Redesigning a nanobody against a gamma-butyrobetaine hydroxylase-like domain

The surface covered by this nanobody is made mostly of strands, one near the target's N-terminus and others further along the chain, together with the adjoining loops. It mixes hydrophobic and charged side chains. The target is a gamma-butyrobetaine hydroxylase-like N-terminal domain-containing protein from Planctomycetia, and the sequence may be just one domain of it. All structures and effects on binding described here are computed from a model's assessment of the interface, and none is measured.

Target sequence: MDAPKSIEASRDDRELRITWNDGHQSAYGFKYLREQCQCAQCVDEITGELLLDPDSVPTDIQINDAKLVGNYALKIIWSNGHDTGLYTWIRLRELCHSSTGQQPPTGTDD

Starting nanobody: QVQLQESGGGLVQPGGSLRLSCAASGTIESILQLGWYRQAPGKERELVASILDDIGTNYAESVEGRFTISRDNVKNTLYLQMNSLKPEDTAMYYCRDSLRGSWGQGTQVTVSS

Modelled complex:
Amino acid sequence: MDAPKSIEASRDDRELRITWNDGHQSAYGFKYLREQCQCAQCVDEITGELLLDPDSVPTDIQINDAKLVGNYALKIIWSNGHDTGLYTWIRLRELCHSSTGQQPPTGTDD
Amino acid sequence: QVQLQESGGGLVQPGGSLRLSCAASGTIESILQLGWYRQAPGKERELVASILDDIGTNYAESVEGRFTISRDNVKNTLYLQMNSLKPEDTAMYYCRDSLRGSWGQGTQVTVSS
């Protein structure tokens, strides 16, 4: 899956917004996105156990920075200091479908 | 922290060209997306063009084909080449770091006969 067309953040709405090359637009609440981190500090690499305590993620968490990793992922640096999270474009597209929105109807309305 | 400083604005006749520059300093290697925005008197600030790292560009419909956004990683500078300028392009133009929400001070572009 290719990198998106654009990536923006809204501090007021606390969400990351992505415009994909197919025209789809997705939005991710910061707290939700932080909770979905799969780095070794958040998920046990061997057992798959969730190591992150969701209650430790502030409701007002912000994104301080983000960087491309190759052509396949986004690294996010969070306001609470967490900076090991890597989100592939494929995973970001999957997260949009499963939790925050619906695909617009294609070809019509129903 | 990112500090942004625009330049290159001015007065130009319709059909003319300008090249805007935005010098970015601070944590430049970490600036994921930079963009140009503009605000005409009495209107809200609007996106003109954005560039994701060095791999993707996005343009407002009103400027597509006339404006070109680009980025020089050696000089750490964002550019906007504006061709075929029209009176409706008259505005204060701002450079923005789209992730951090940082703005430059703006540079005025005036297109007048």

Residues are numbered sequentially along each chain, without an antibody numbering scheme. Each step makes one mutation in the incumbent, the best design so far, and is judged against it.

Step 1. Problem: What does S30E, which adds a negative charge to CDR1, do to the starting design? Solution: The ranking is essentially unchanged. S30 only grazes the target's D65, A66 and K67, and E30 finds no lasting partner, despite the nearby lysine. Elsewhere, the binder's R96 gains a hydrogen bond to the backbone of target A9. Position 30 seems too peripheral to matter much, and the serine stays.

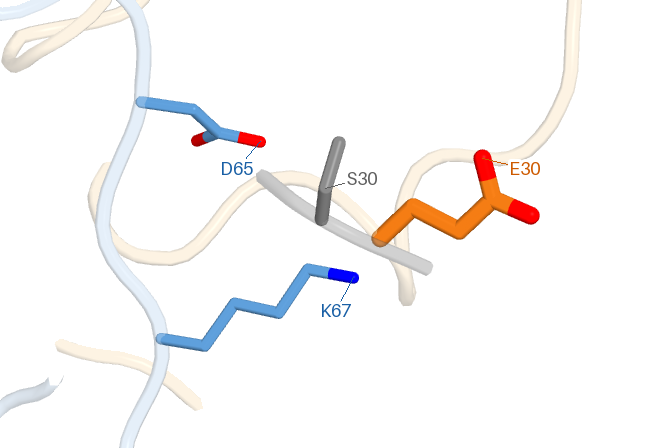
S30E is shown near target D65 and K67, with the old side chain in gray, the new one in orange and target residues in blue. Here and below, any dashes link polar atoms that lie close in one sampled model; only those that persist from model to model count as bonds in the text.

Step 2. Problem: How does the design respond to L32F, an aromatic ring in place of a CDR1 leucine? Solution: It ranks worse. L32 lies against the target's I7, A66, K67 and L68, a largely hydrophobic patch. F32 keeps three of these, trading K67 for L74, while the binder's L52 reaches target L68 and its S98 bonds to the backbone of target I7. The contacts reveal no obvious loss, though a flat, rigid ring may fit the patch less comfortably. Leucine is retained.

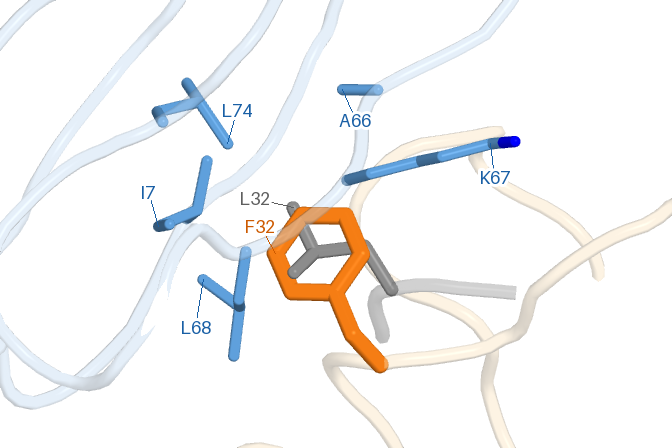
L32F is shown with target I7, A66, K67, L68 and L74.

Step 3. Problem: What follows from L32G, which removes that side chain altogether? Solution: Predicted affinity is far lower, and the nanobody can no longer be placed reliably on the target. Glycine has nothing to put against the target's I7, A66, K67 and L68, and it makes the loop more flexible. Together with step 2, this suggests that the patch needs filling by a side chain of about leucine's size and shape. L32 stays.

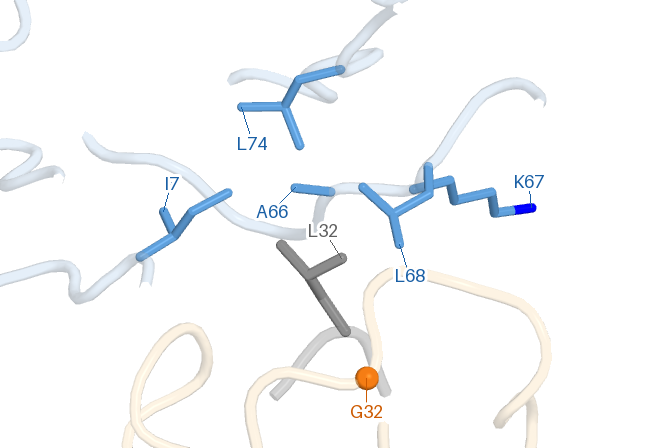
L32G is shown with target I7, A66, K67, L68 and L74.

Step 4. Problem: In CDR3, what is the effect of enlarging a hydrophobic side chain with L99W? Solution: The mutation is computed to be strongly unfavorable. L99 rests against the target's A66, whereas the tryptophan variant yields no trustworthy arrangement of the complex. There are thus no new contacts to inspect, but a plausible reading is that the double ring is too bulky for this spot. The starting design remains the incumbent.

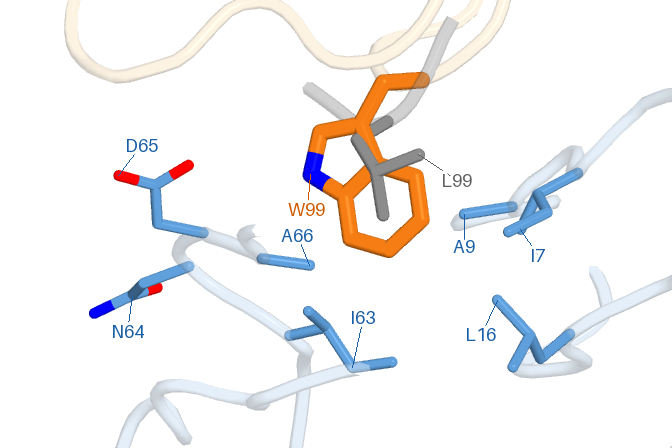
L99W is shown with target residues including I7, A9, D65 and A66.

Step 5. Problem: How does R100P, proline for the next residue in CDR3, compare? Solution: It ranks about level with the incumbent. R100 forms a salt bridge with the target's D65 and a hydrogen bond to the backbone of N64. Proline can make neither and simply leans on N64. In this design, the polar contacts appear dispensable, or perhaps the new packing offsets their loss. With no gain, the mutation is not adopted.

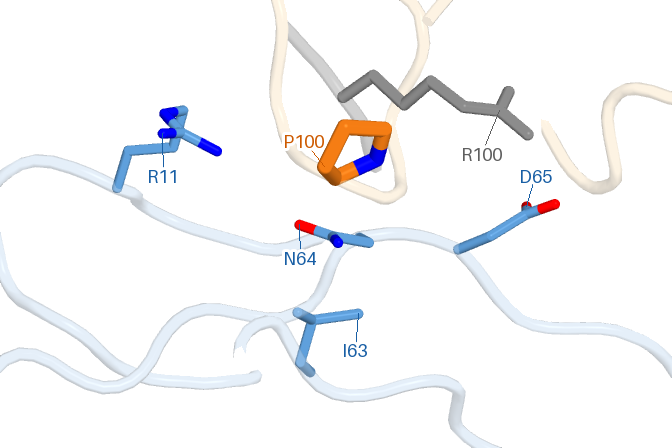
R100P is shown with target R11, I63, N64 and D65.

Step 6. Problem: What happens with L99I, which keeps the size of this CDR3 side chain but moves its branch? Solution: It is predicted to strengthen binding. Where L99 meets only the target's A66, I99 meets I7, D65 and A66, and the binder's R96 gains a hydrogen bond to the backbone of target A9. Branching closer to the backbone probably lets isoleucine span both stretches of the target without tryptophan's bulk. L99I is carried forward in the new incumbent.

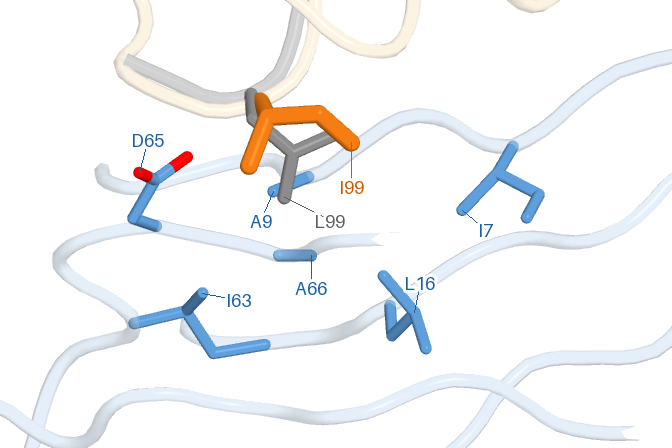
L99I is shown with target residues including I7, D65 and A66.

Step 7. Problem: What does R96Y, an exchange of charge for an aromatic ring at the base of CDR3, bring? Solution: The computed effect is neutral. R96 hydrogen-bonds to the backbone of the target's A9, which Y96 only brushes. Meanwhile, the binder's S98 gains a hydrogen bond to the backbone of target I7. One bond may compensate for the other, or neither may count for much. Arginine is kept.

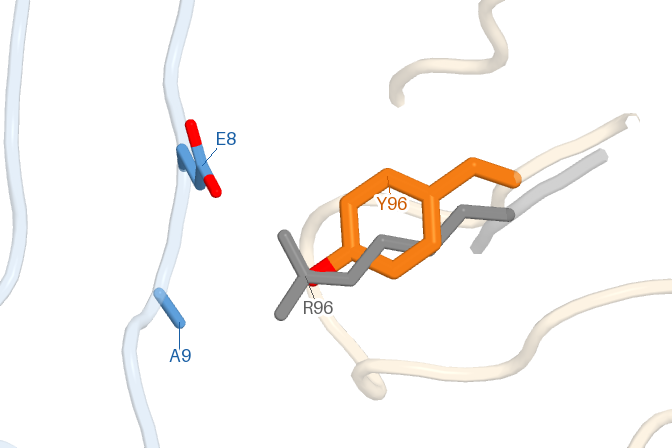
R96Y is shown with target E8 and A9.

Step 8. Problem: How does the design fare with Q33I, a hydrophobic replacement for a polar CDR1 residue? Solution: It ranks far worse. Q33 lies along the target's S6 and I7 and hydrogen-bonds to the I7 backbone. Isoleucine has no side-chain group for that bond and hardly reaches I7. The binder's L32 also loses target A66 and L68, and its I99 loses target I7, although R96 gains a salt bridge with target E8. The missing bond may unseat the surrounding hydrophobic contacts. Glutamine stays.

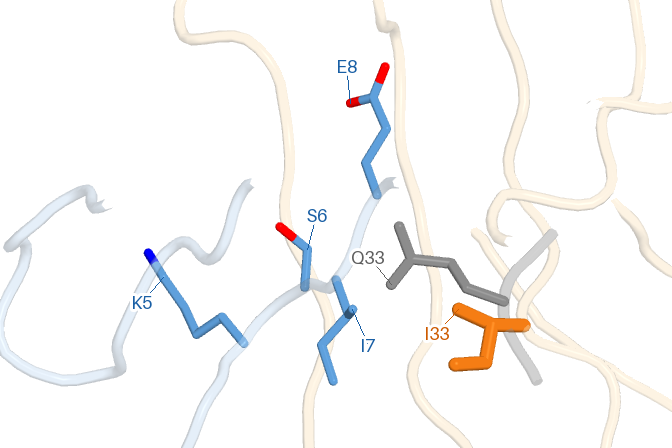
Q33I is shown with target K5, S6, I7 and E8.

Step 9. Problem: Turning to CDR2, what comes of L52M, an unbranched side chain for a branched one? Solution: Predicted affinity holds about steady. L52 sits against the target's P4 and I7, and M52 keeps both while adding S6. Methionine is flexible and similar in volume, so it can probably cover the same hydrophobic surface. The added contact brings no evident advantage, and L52 remains.

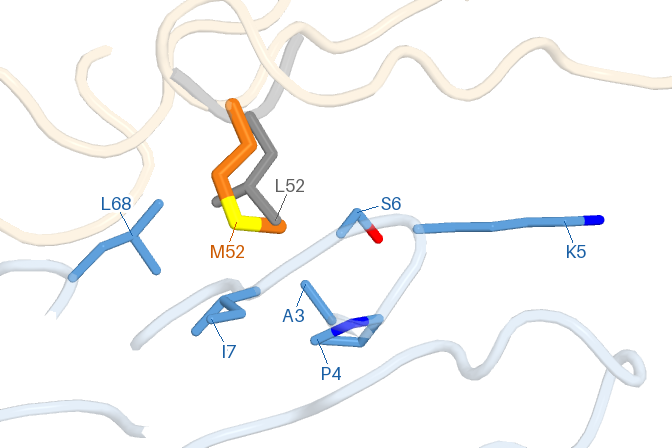
L52M is shown with target residues including P4, S6 and I7.

Step 10. Problem: What is the result of D53L, which turns a CDR2 acid into a hydrophobic residue? Solution: The two designs rank much the same. Both D53 and L53 touch the target's L68, and in the variant the binder's R96 forms a salt bridge with target E8. Leucine would seem the more natural neighbor for L68, but the contacts do not explain why it gains nothing. The incumbent keeps its aspartate.

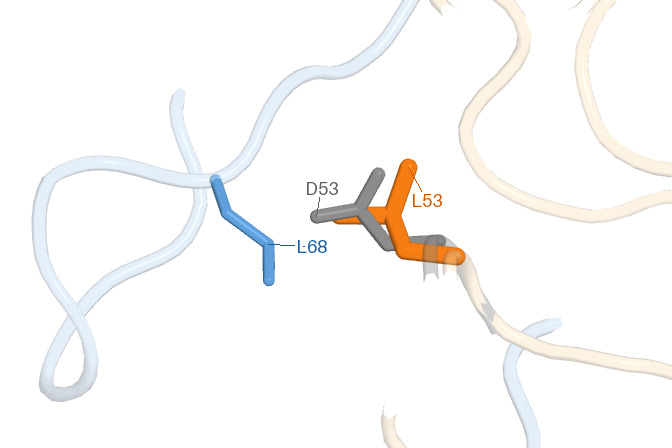
D53L is shown with target L68.

Step 11. Problem: What does G56A, the addition of a methyl group in CDR2, change? Solution: It is computed to be favorable. G56 makes only glancing contact with the target's K5, while A56 settles against it. Lysine has a hydrocarbon stem below its charged tip, which can offer a methyl group a surface to rest on. Alanine may also steady the loop by restricting its backbone. The incumbent now carries L99I/G56A.

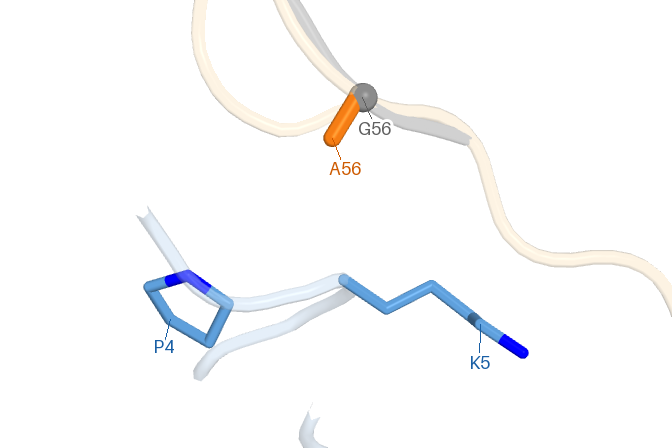
G56A is shown with target P4 and K5.

Step 12. Problem: How does A56M, a longer side chain at the same position, perform? Solution: Predicted affinity is lower. M56 contacts the target's K5 just as alanine does, and the binder's R100 gains a hydrogen bond to the backbone of target N64 and packing against D65. These contacts do not account for the decline. Possibly the longer chain is awkward to accommodate and finds no further partner to repay the cost. A56 is retained.

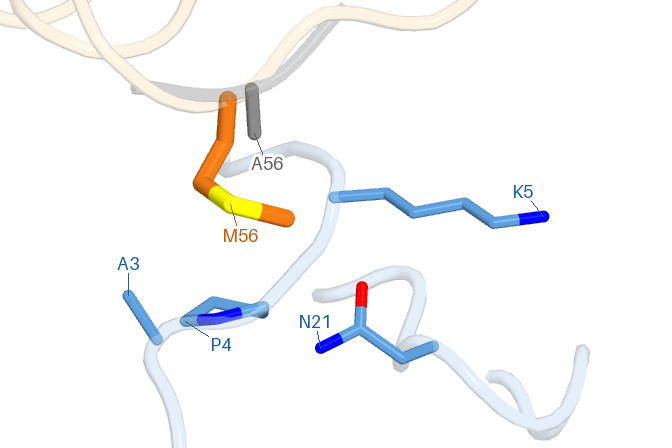
A56M is shown with target A3, P4, K5 and N21.

Step 13. Problem: What happens when L52Y puts an aromatic ring into CDR2? Solution: The mutation is predicted to weaken binding greatly. L52 touches the target's P4 and I7, whereas Y52 keeps I7, gives up P4 and reaches A3 and L68. The binder's A56 loses target K5, although R100 gains a bond to the backbone of target N64. Since methionine is tolerated here, the larger, stiffer ring probably pushes CDR2 out of position. Leucine stays.

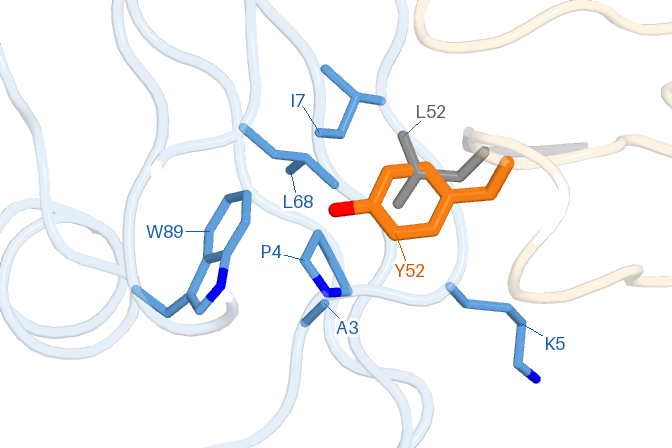
L52Y is shown with target residues including A3, P4, K5, I7 and L68.

Step 14. Problem: Back at position 56 of CDR2, where does A56W rank? Solution: It ranks far worse than the incumbent. Alanine contacts only the target's K5, while tryptophan spreads across A3, P4 and K5, so touching more residues need not mean a better fit. Alanine outranks glycine, methionine and tryptophan here, which suggests that a small side chain is useful and further bulk gets in the way. A56 remains.

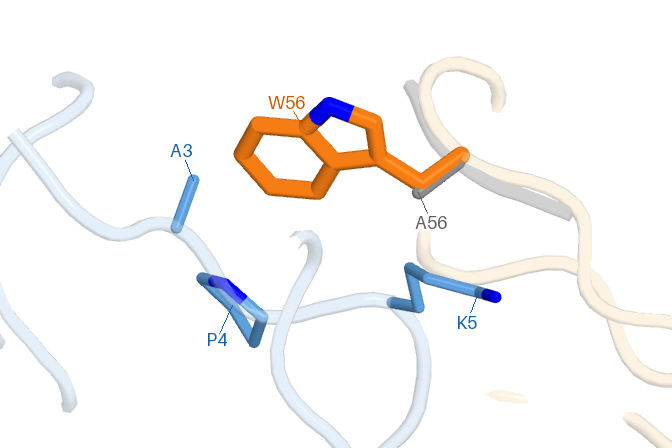
A56W is shown with target A3, P4 and K5.

Step 15. Problem: What is the effect of S98L, a larger and less polar residue in CDR3? Solution: Predicted affinity is higher. In the incumbent, S98 makes a backbone-to-backbone hydrogen bond with the target's A9. L98 preserves it and also lays its side chain against target E8, while the binder's framework residue Y37 loses a hydrogen bond to that glutamate. Packing along the hydrocarbon part of E8 plausibly outweighs the loss. The incumbent becomes L99I/G56A/S98L.

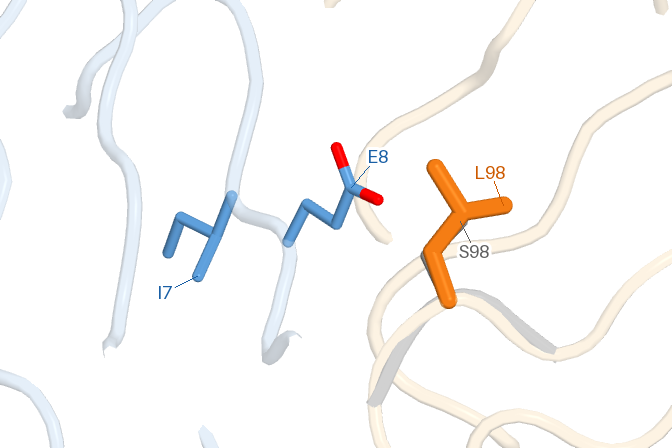
S98L is shown with target I7 and E8.

Step 16. Problem: How does R100P fare when made in the present incumbent? Solution: It is computed to be highly unfavorable. R100 has a salt bridge with the target's D65, and with proline no dependable binding geometry emerges. The same mutation is neutral in step 5, so the loss of charge alone is an incomplete explanation. With L98 and I99 beside it, proline may constrain CDR3 differently, but these results cannot identify which earlier mutation matters. Arginine is kept.

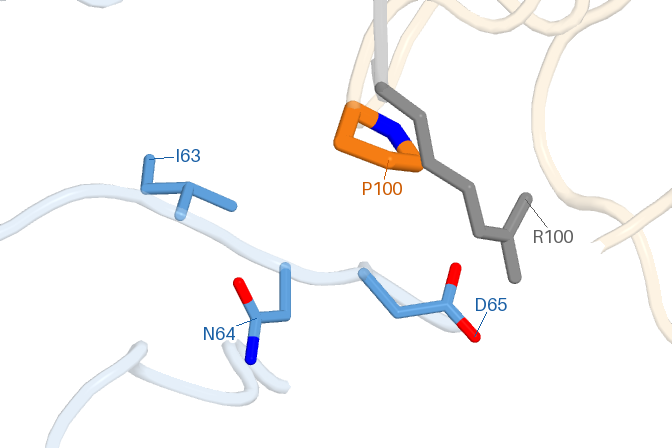
R100P is shown with target I63, N64 and D65.

Step 17. Problem: What does S30D, a short acidic side chain in CDR1, do? Solution: It leaves the ranking about where it is. S30 has no persistent contact in this incumbent, and D30 only skims the target's D65. The neighboring binder residue E29 loses a salt bridge with target K67, but also escapes the like charge of D65, and these effects may cancel. As in step 1, position 30 looks tolerant, and serine stays.

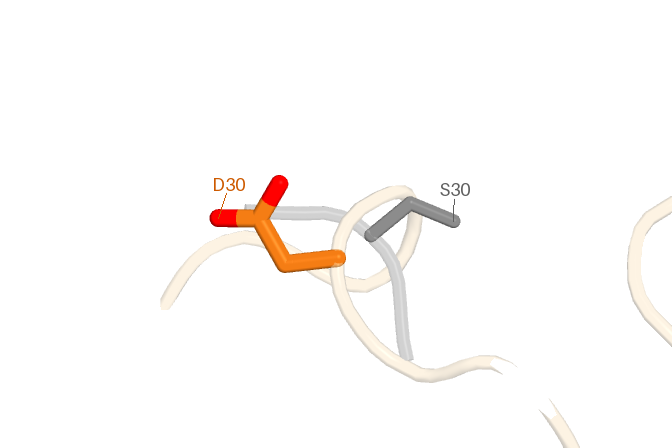
S30D is shown with no target residue close enough to be drawn.

Step 18. Problem: What follows when D54N neutralizes an acid in CDR2? Solution: No appreciable change in binding is predicted. Neither D54 nor N54 keeps up any contact with the target. The two side chains are almost the same shape, and without a partner across the interface the charge probably has little to act on. The incumbent is unchanged.

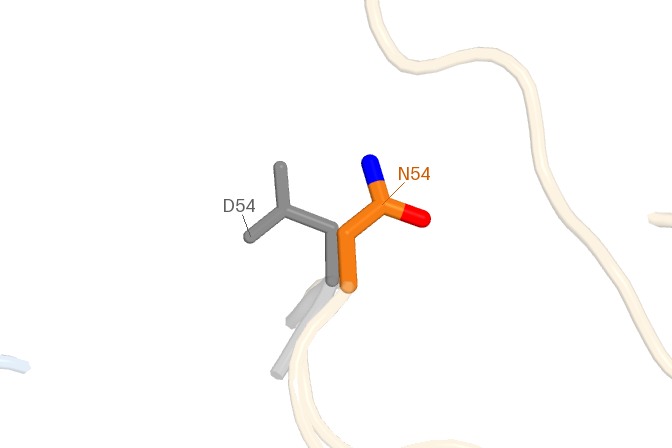
D54N is shown with no target residue near enough to appear.

Step 19. Problem: How does Q33S, a smaller polar residue in CDR1, compare? Solution: Predicted affinity is about equal. Serine gives up glutamine's packing against the target's S6 and I7 but keeps a hydrogen bond to the I7 backbone. The binder's E29 again moves away from both target K67 and D65. Set beside Q33I, this suggests that hydrogen bonding matters more than size at position 33. Q33 is retained.

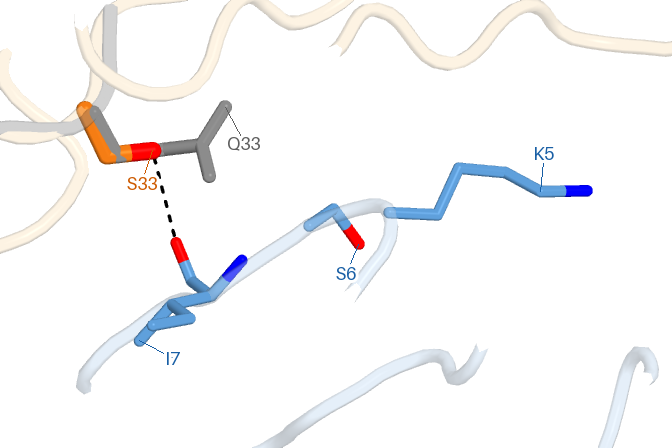
Q33S is shown with target K5, S6 and I7.

The best design overall carries G56A/S98L/L99I. It ranks far better than the starting nanobody, and its interface is modelled with confidence.

Final nanobody: QVQLQESGGGLVQPGGSLRLSCAASGTIESILQLGWYRQAPGKERELVASILDDIATNYAESVEGRFTISRDNVKNTLYLQMNSLKPEDTAMYYCRDLIRGSWGQGTQVTVSS

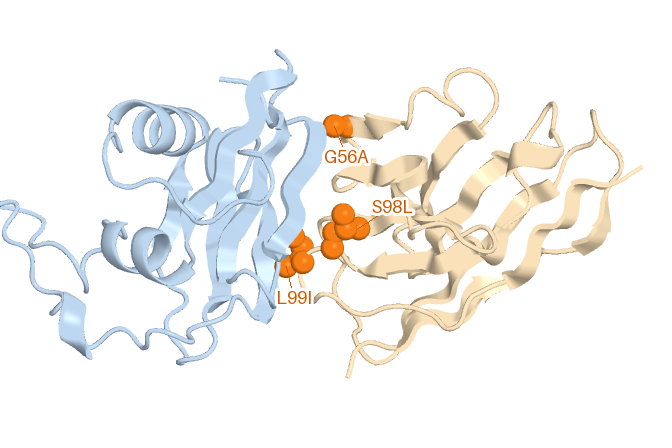
The whole final complex is shown with the target in pale blue, the binder in pale orange and the side chains that differ from the start as orange spheres.

For this target, the predictions favor medium-sized aliphatic side chains around its I7, A66 and L68. On the binder, that means leucine at 32 against target A66 and L68, isoleucine at 99 against I7 and D65, and leucine or methionine at 52 against P4 and I7. They also favor modest packing against the target's charged residues, with alanine at 56 beside K5 and leucine at 98 beside E8.

The target's backbone supplies the polar anchors. The predictions favor a hydrogen-bonding side chain such as glutamine or serine at binder position 33, facing target I7, and the backbone of binder residue 98 stays paired with target A9 in the final model. Arginine at 100, opposite target D65, is worth keeping in the final design. Binder positions 30, 53, 54 and 96 appear indifferent to the replacements tried.

The changes computed to be unfavorable are the aromatic rings tried at binder positions 32, 52, 56 and 99, methionine at 56, glycine at 32, isoleucine at 33, and proline at 100 once the other mutations are in place.